# Mapping a nanobody interface on a DUF6075 family protein

## The starting design and how it sits

The target was a DUF6075 family protein from an unclassified *Clostridium*; the sequence used may be one domain of it. The binder was a nanobody, a single antibody domain that contacts its target mainly through three loops, CDR1 to CDR3. Both chains are numbered sequentially from their first residue.

Target sequence: MKFLSKEHEERFNQCILKDRTASTDVERYALFYILSGSKDIWRKGVEKFYSFENQGILKSGLRIDLCTSSRASIKLAFNLYNGATIGKDISVMDIFTSLDTENKKLALTAIEYRVMGCK

Starting nanobody sequence: QVQLVESGGGLVQAGGSLRLSCAASGFTTRVWRMEWYRQAPGKEREGVAAIFPGGHGTRYADSVKGRFTISRDNAKNTVYLQMNSLKPEDTAVYYCNVQDNNGDEDSRTYWGQGTQVTVSA

A model of the two together, with the target as the first chain:
């Protein structure tokens, strides 16, 4: 999995360690890759979007104040996680036309990992 | 009052077979992913196999591909792990794990208590 920066990798590893995520859990890997790769999402707090206690996504986190690109990124992350379709505008073009350049890079890497596995 | 009950563990000689079962009850929502994990003494828990609803398929750890088969009975909300060609390295406590998809609601992961599998040389 290719990280945007050392900081992205460190943040990702913090999530994996805290969750005790198994190395085969491509769903959680893709989720944490997106949630740790966006500065805006990370600043809001991963715990707004994922419960480490319940080990599940927090769909209610989409109700907080988020920019358009961050909201689209989280919708994609939740869909990659368990097939969740939250609200409207979840088509591929709806998501990608809403993403900024950095979040497009995160999205493409996360999709590849989620679909193709650990390569 | 979600409950996951594993069964089918035991002692078996290398090359033998076992079939694990995990019965899931108390779910009022759709079960998304059912999985088997295992943990050997002194090691971290690892994923073994996963099964998704409908035609979404299965996933296996490389160490068990071709030897283990996961299947599910959706009517009973039960997942099975058929373990063939068992090796001493397969000795572990095997845990059932279930993830839900609660529509627009938050999701959770549920864990069973585990069942011991011991493979003697």
């Amino acid at each position: 999995m290719k990280f945007l920066s050392k900081e992205h990798e460190e943040r990702f590893n913090q999530c994996i360690l805290k969750d005790r995520t198994a190395s085969t859990d491509v769903e959680r890997y893709a989720l944490f890759y997106i949630l740790s790769g966006s500065k805006d999402i990370w600043r809001k707090g991963v715990e707004k979007f994922y419960s480490f206690e319940n080990q599940g996504i927090l769909k209610s986190g989409l109700r907080i104040d988020l920019c358009t690109s961050s909201r689209a990124s989280i919708k994609l992350a939740f869909n990659l996680y368990n097939g969740a379709t939250i609200g409207k505008d979840i088509s591929v073009m709806d998501i990608f036309t809403s993403l900024d350049t950095e979040n497009k890079k995160l999205a493409l890497t996360a999709i590849e990992y989620r679909v193709m596995g650990c390569k | 009052q979600v409950q996951l009950v594993e069964s089918g563990g035991g002692l078996v000689q290398a090359g033998g077979s076992l079939r694990l079962s995990c019965a899931a009850s108390g779910f009022t929502t759709r079960v998304w992913r059912m999985e088997w994990y295992r943990q050997a003494p002194g090691k971290e828990r690892e994923g073994v196999a996963a099964i998704f609803p409908g035609g979404h398929g299965t996933r296996y750890a490389d160490s068990v591909k071709g030897r283990f088969t996961i299947s599910r009975d959706n009517a009973k909300n039960t997942v099975y792990l058929q373990m063939n060609s068992l090796k001493p390295e397969d000795t572990a406590v095997y845990y059932c794990n279930v993830q839900d998809n609660n529509g627009d609601e938050d999701s959770r992961t549920y864990w069973g208590q585990g069942t011991q599998v011991t493979v003697s040389a």

All structures here were modelled, and every gain or loss in binding was a computed prediction, not a laboratory measurement.

In the starting model, CDR3 did most of the work. Binder S107, R108 and T109 ran along the target loop N54 to I57, while G103, E105 and D106 gathered around target K59 and its neighbors. Binder Q99 and N101 reached target Y81 and N82. CDR1 added W32, packed on target N82, and R33, which formed salt bridges with target D25 and E27 despite the like charge of R28 nearby. From CDR2, F52 packed on target E27 and R59 paired with it. The framework residues Y37 and W111 touched target A22 and Q55.

## CDR3 from Y81 to K59

The first round tested Q to E at position 99, near the start of CDR3. Q99 had packed on target Y81 and hydrogen-bonded to it. The mutation came out ahead in the prediction and was carried forward in the parent sequence. E99 kept both contacts with Y81 and added a salt bridge to target R28, even though hydrogen bonds from N101 to N82 and from R108 to N54 were lost elsewhere. A negative charge facing an arginine probably explains the gain.

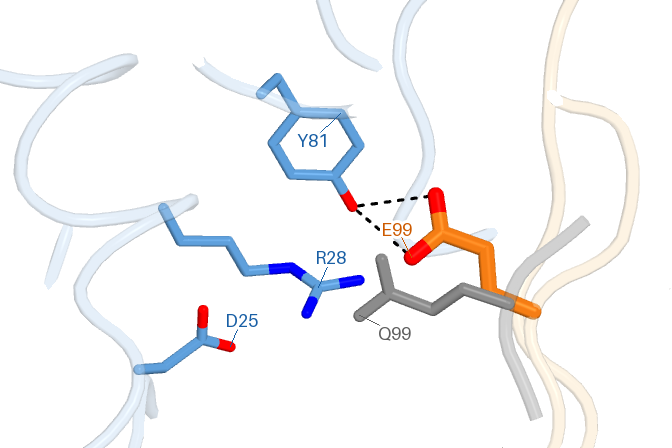
Q to E at position 99, with the old side chain in gray, the new one in orange and target residues D25, R28 and Y81 in blue. Each close-up shows one of several predicted models, with close polar atoms joined by dashes; some don't hold up in repeat predictions, and the text doesn't count them.

The next round made the mutation E to Y at position 105. E105 had met target K59 through a hydrogen bond from its own backbone, not its side chain. The calculation separated the two sequences by next to nothing, and the parent sequence stayed as it was. Y105 made only slight contact with K59. The side chain at 105 apparently contributed little, so exchanging a charge for an aromatic ring changed little.

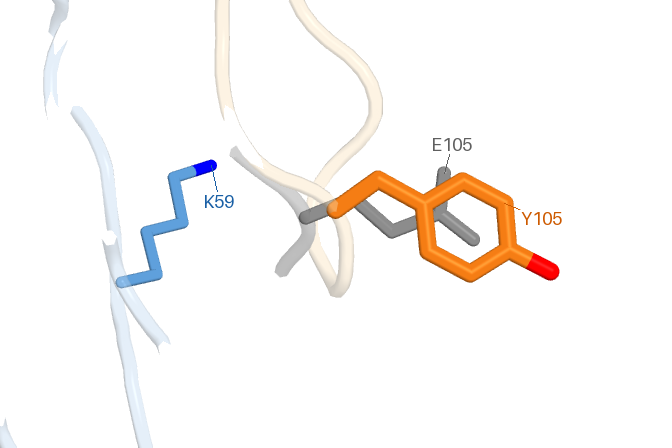
E to Y at position 105, shown with target residue K59.

D to K at position 106 followed. D106 had packed on target L58, and its side chain had hydrogen-bonded to the backbone of K59 and S60. This mutation came out behind in the prediction, and the parent sequence was retained. K106 still packed on L58 but lost both hydrogen bonds, while neighboring E105 gained a backbone hydrogen bond to K59 and a salt bridge with target R63. Those gains did not make up the difference. Placing a positive charge beside K59 was probably unfavorable.

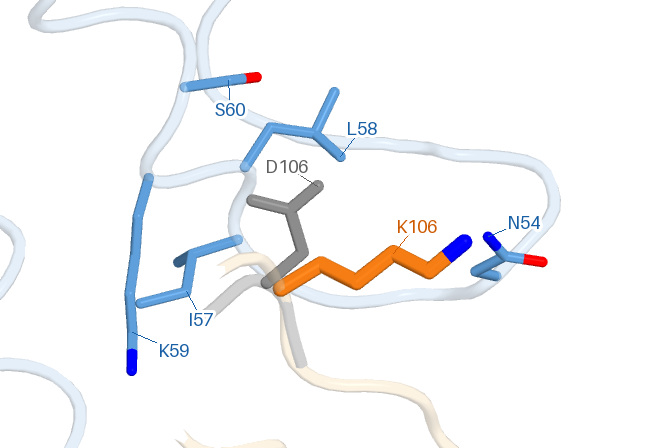
D to K at position 106, shown with target residues N54, I57, L58, K59 and S60.

## CDR3 along the N54 to I57 loop

At position 107, the mutation was S to R. S107 had paired backbone to backbone with target I57, and its side chain had also hydrogen-bonded to the I57 backbone. The calculation strongly disfavored the change, leaving the parent sequence in place. The model did not settle on a reliable placement for the variant, so its contacts cannot be read. A long, charged arginine may simply have been too large for a spot that had held a small serine.

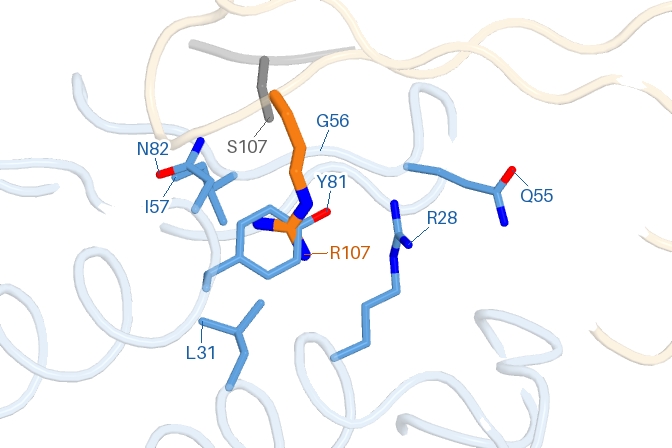
S to R at position 107, laid onto the earlier design's pose, with target residues R28, L31, Q55, G56, I57, Y81 and N82.

The following round returned to position 99 with E to T. In the parent sequence, E99 bridged to target R28 and both packed on and hydrogen-bonded to Y81. The mutation fell far behind in the prediction and was not kept. T99 still packed on Y81 but made neither polar contact, and the whole binder shifted in the model. Threonine is shorter than glutamate and carries no charge, which likely cost it both interactions.

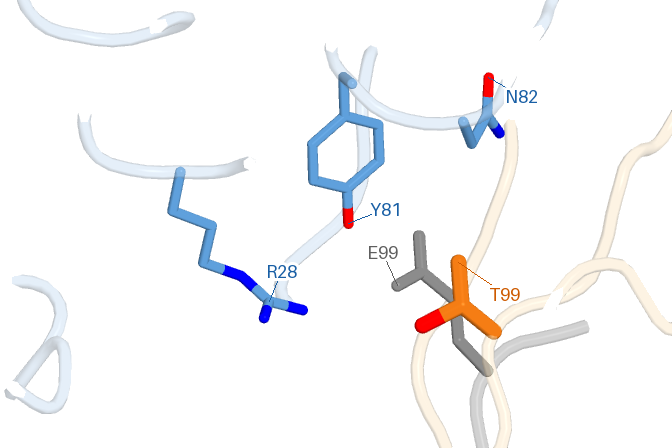
E to T at position 99, shown with target residues R28, Y81 and N82.

T to Q at position 109 came next. T109 was densely connected: its side chain hydrogen-bonded to target R28 and to the backbone of Q55, its backbone paired with that of N54, and it packed on Q55. The substitution was heavily disfavored by the calculation, and the parent sequence again stood. No trustworthy pose emerged, so the lost contacts cannot be listed one by one. Glutamine is polar too, but its greater length may not have suited the space threonine occupied.

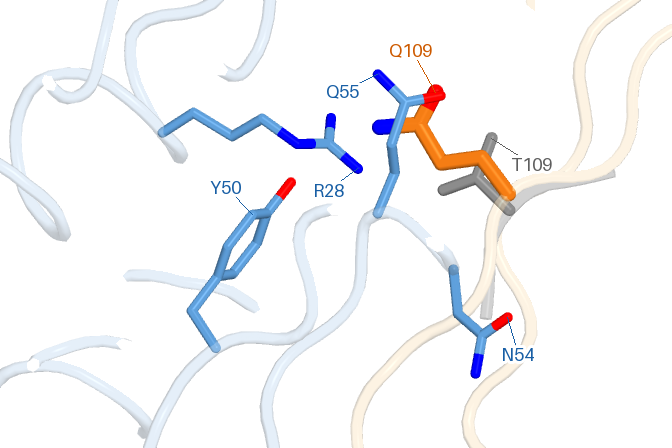
T to Q at position 109, laid onto the earlier design's pose, with target residues R28, Y50, N54 and Q55.

## The CDR2 edge and a joint change in CDR1 and CDR3

Attention moved to CDR2 with P to I at position 53, a residue with no steady contact with the target. The mutation was favored by the calculation and joined the parent sequence. I53 did not touch the target either. The new contacts lay elsewhere: W32 packed on target Y81, R33 hydrogen-bonded to Y81, and the backbone of D104 hydrogen-bonded to K59. Any benefit was therefore indirect, and the contacts do not show how it arose.

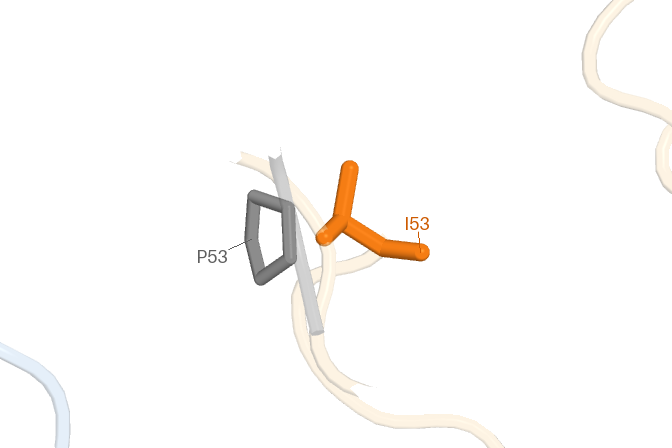
P to I at position 53, where no target residue is close enough to be drawn.

One round combined three mutations: R to D at position 30, E to G at position 105 and S to T at position 107. R30 in CDR1 had no steady target contact, E105 lay only lightly against K59, and S107 held the I57 backbone. Together they came out ahead in the prediction, and all three entered the parent sequence. T107 kept both hydrogen-bonding contacts with I57 and now packed on it, plausibly through threonine's extra methyl group. D106 gained a hydrogen bond to S60, while R33 lost its bond to Y81 and D104 its bond to K59. D30 and G105 gained no firm contacts. Because the three were not separated, none can claim the improvement.

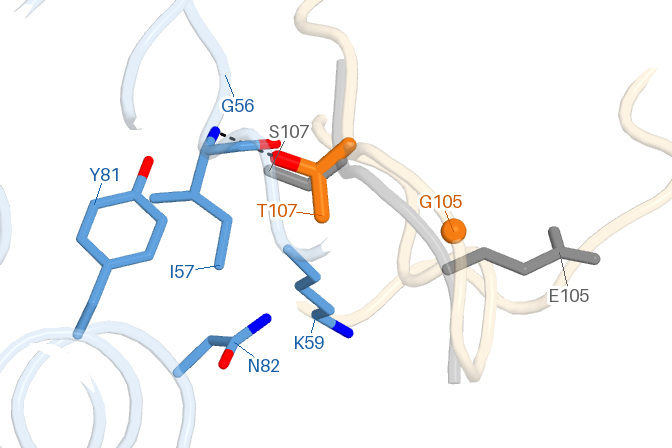
S to T at position 107 and E to G at position 105, shown with target residues G56, I57, K59, Y81 and N82.

## Acidic positions of CDR3 and the T109 contact

With that parent sequence, D to E was tried at position 106. D106 packed on L58 and hydrogen-bonded to the K59 backbone and to S60. The prediction showed no meaningful difference, so the parent sequence was unchanged. E106 kept the packing but lost the side chain's hydrogen bonds, and G103 lost its backbone bond to K59. That these losses cost so little suggests that a negative charge near K59 mattered more than the exact hydrogen bonds, in line with the poorer result for lysine.

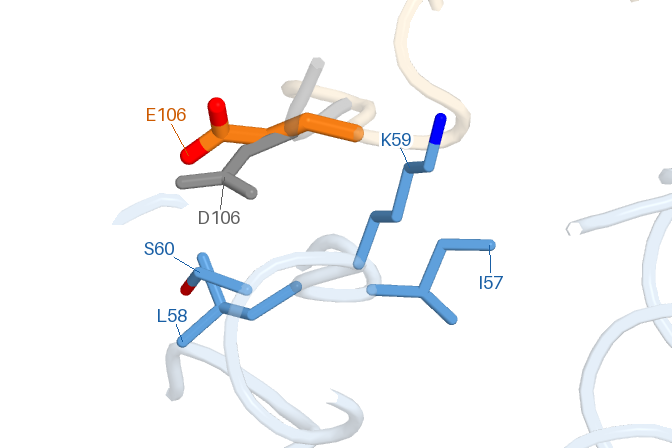
D to E at position 106, shown with target residues I57, L58, K59 and S60.

Position 109 was revisited with T to D, replacing the same threonine that bonded to R28, N54 and Q55. The mutation came out far behind in the prediction, and the parent sequence held. Once more the model gave no dependable pose. A negative charge near R28 might have been expected to help, so charge attraction alone does not describe this site, and the contacts offer no clear cause.

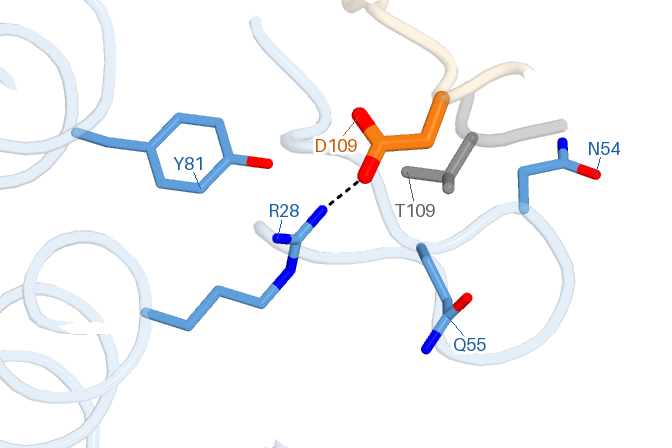
T to D at position 109, shown with target residues R28, N54, Q55 and Y81.

D to E at position 104 lengthened an acidic side chain that only grazed K59. The calculation rated the two about equally, and the parent sequence remained. E104 made loose contact with K59, T85 and G87. R33 regained a hydrogen bond to Y81, and R45 no longer sat close to the like-charged target R20. A longer side chain with the same charge seems to have been tolerated at this lightly used position.

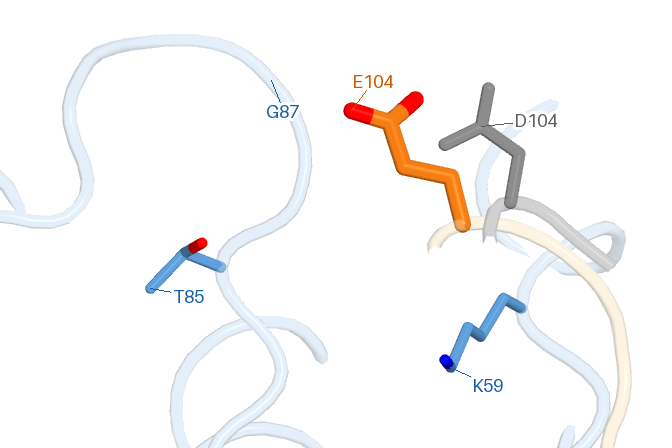
D to E at position 104, shown with target residues K59, T85 and G87.

## Combined mutations across the interface

Three CDR3 mutations were then made together: N to Q at position 101, T to D at position 107 and T to S at position 109. N101 hydrogen-bonded to K59, T107 held and packed on I57, and T109 anchored the R28, N54 and Q55 cluster. The trio was strongly disfavored by the calculation and was set aside. With no reliable pose, the damage cannot be assigned to any one change.

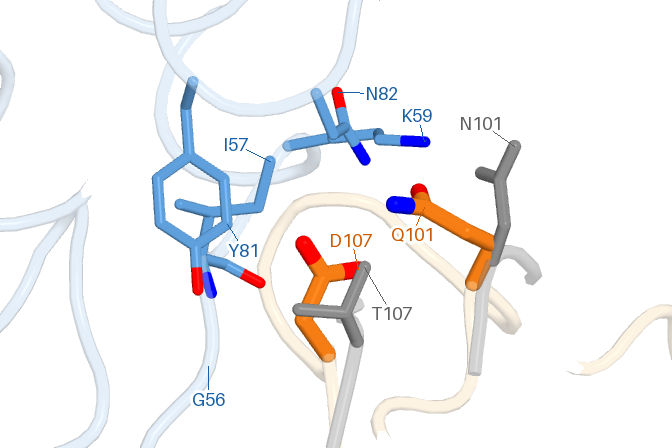
N to Q at position 101 and T to D at position 107, laid onto the earlier design's pose, with target residues G56, I57, K59, Y81 and N82.

Another round joined G to N at position 47, E to V at position 99 and D to E at position 104. G47 lay lightly against target A22 and T24, E99 bridged to R28 and engaged Y81, and D104 brushed K59. The combination came out far behind in the prediction, so the parent sequence carried on. V99 retained only its packing on Y81, W32 lost its own packing there, and the other two positions changed little in contact. Valine's lack of charge and polarity is a likely contributor, given the result for threonine at 99, though N47 was never tested alone.

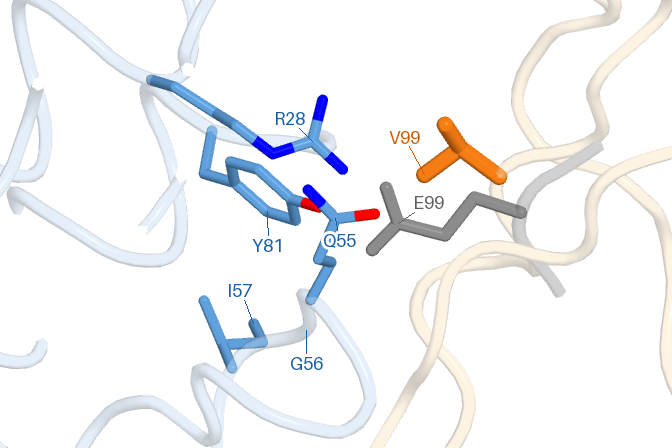
E to V at position 99, shown with target residues R28, Q55, G56, I57 and Y81.

N to H at position 101, R to W at position 108 and T to V at position 109 were also tried together. N101 bonded to K59, R108 packed on and hydrogen-bonded to N54, and T109 held its usual cluster. The calculation placed this set well below the parent sequence, which was kept. H101 had no steady contact, W108 only packed on N54, and V109 kept its backbone pairing and packing but lost both side-chain hydrogen bonds. Valine is close to threonine in size but has no hydroxyl group, a plausible part of the loss.

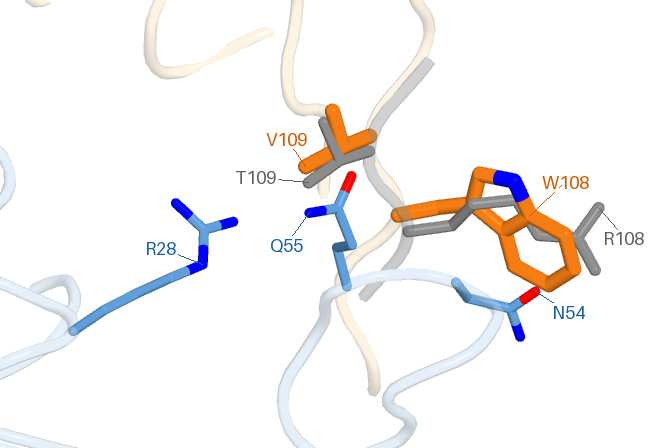
T to V at position 109 and R to W at position 108, shown with target residues R28, N54 and Q55.

The next combination was G to D at position 105, T to Y at position 107 and R to H at position 108. G105 barely met K59, T107 held I57, and R108 engaged N54. Despite an apparently richer interface, it came out far behind in the prediction and was not adopted. D105 gained a backbone pairing with K59 and a salt bridge with R63; Y107 packed across G56, I57, K59 and N82 and hydrogen-bonded to N82; H108 kept only packing on N54. The contacts alone do not explain the result, although tyrosine's bulk at 107 may have carried a cost.

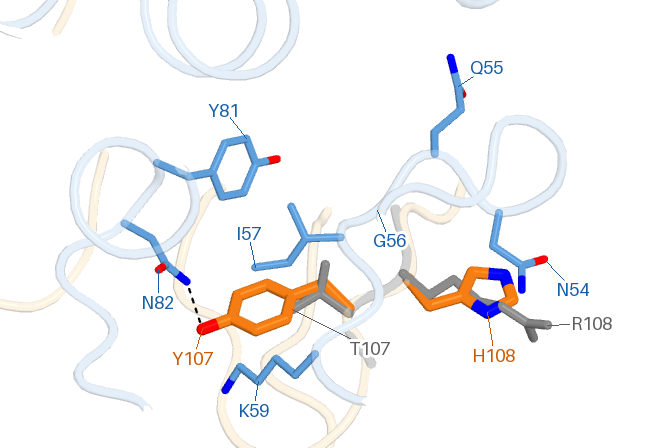
T to Y at position 107 and R to H at position 108, shown with target residues N54, Q55, G56, I57, K59, Y81 and N82.

G to Q at position 105 was tested by itself, again where the parent residue made only slight contact with K59. The prediction was effectively level, and the parent sequence did not change. Q105 also touched K59 only lightly, consistent with a side chain that does little at the interface.

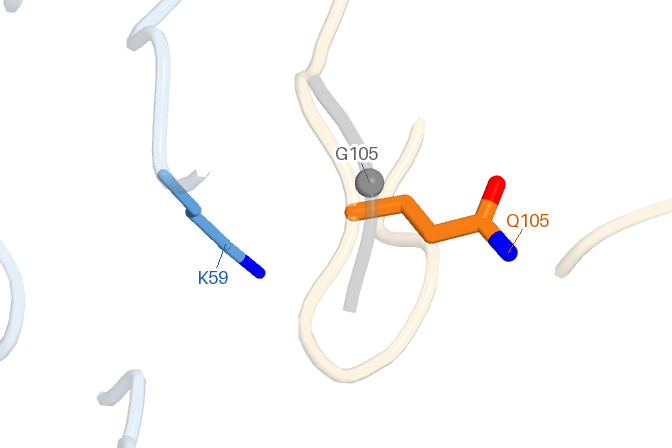
G to Q at position 105, shown with target residue K59.

## The final design and what this target wants

The best design overall was the parent sequence reached with R30D, E105G and S107T, on top of Q99E and P53I. It was predicted to bind far better than the starting nanobody.

Final nanobody sequence: QVQLVESGGGLVQAGGSLRLSCAASGFTTDVWRMEWYRQAPGKEREGVAAIFIGGHGTRYADSVKGRFTISRDNAKNTVYLQMNSLKPEDTAVYYCNVEDNNGDGDTRTYWGQGTQVTVSA

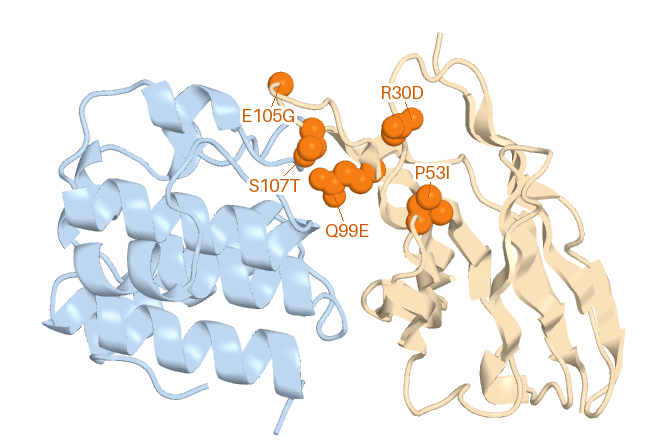
The whole final complex, with the target in pale blue, the binder in pale orange and the side chains that differ from the start as orange spheres.

The predictions favor a CDR3 that lies along target residues N54 to S60 and also reaches R28 and Y81. Position 99 is best served by glutamate, which can pair with R28 while engaging Y81; the shorter, uncharged threonine was strongly disfavored, and valine fared badly in company. Position 109 favors threonine: glutamine and aspartate each failed alone, while serine and valine appeared only in unsuccessful combinations.

At position 107, a small side chain that can hydrogen-bond to the I57 backbone looks suitable. Serine and threonine both fit, whereas arginine was strongly disfavored; aspartate and tyrosine remain doubtful because they were tested only alongside other changes. Position 106 favors an acidic residue near K59, and lysine should be avoided there. Positions 104 and 105 appear more forgiving, and may be better used for tuning other properties than for seeking affinity.

N101 and R108 are sensible to keep, though their replacements were never isolated. W32, R33, F52 and R59 were not varied, so their value is inferred only from their modelled contacts with the target's Y81, N82, D25 and E27. Finally, added contacts are no guarantee of a better prediction, and a residue such as I53 can help without touching the target at all.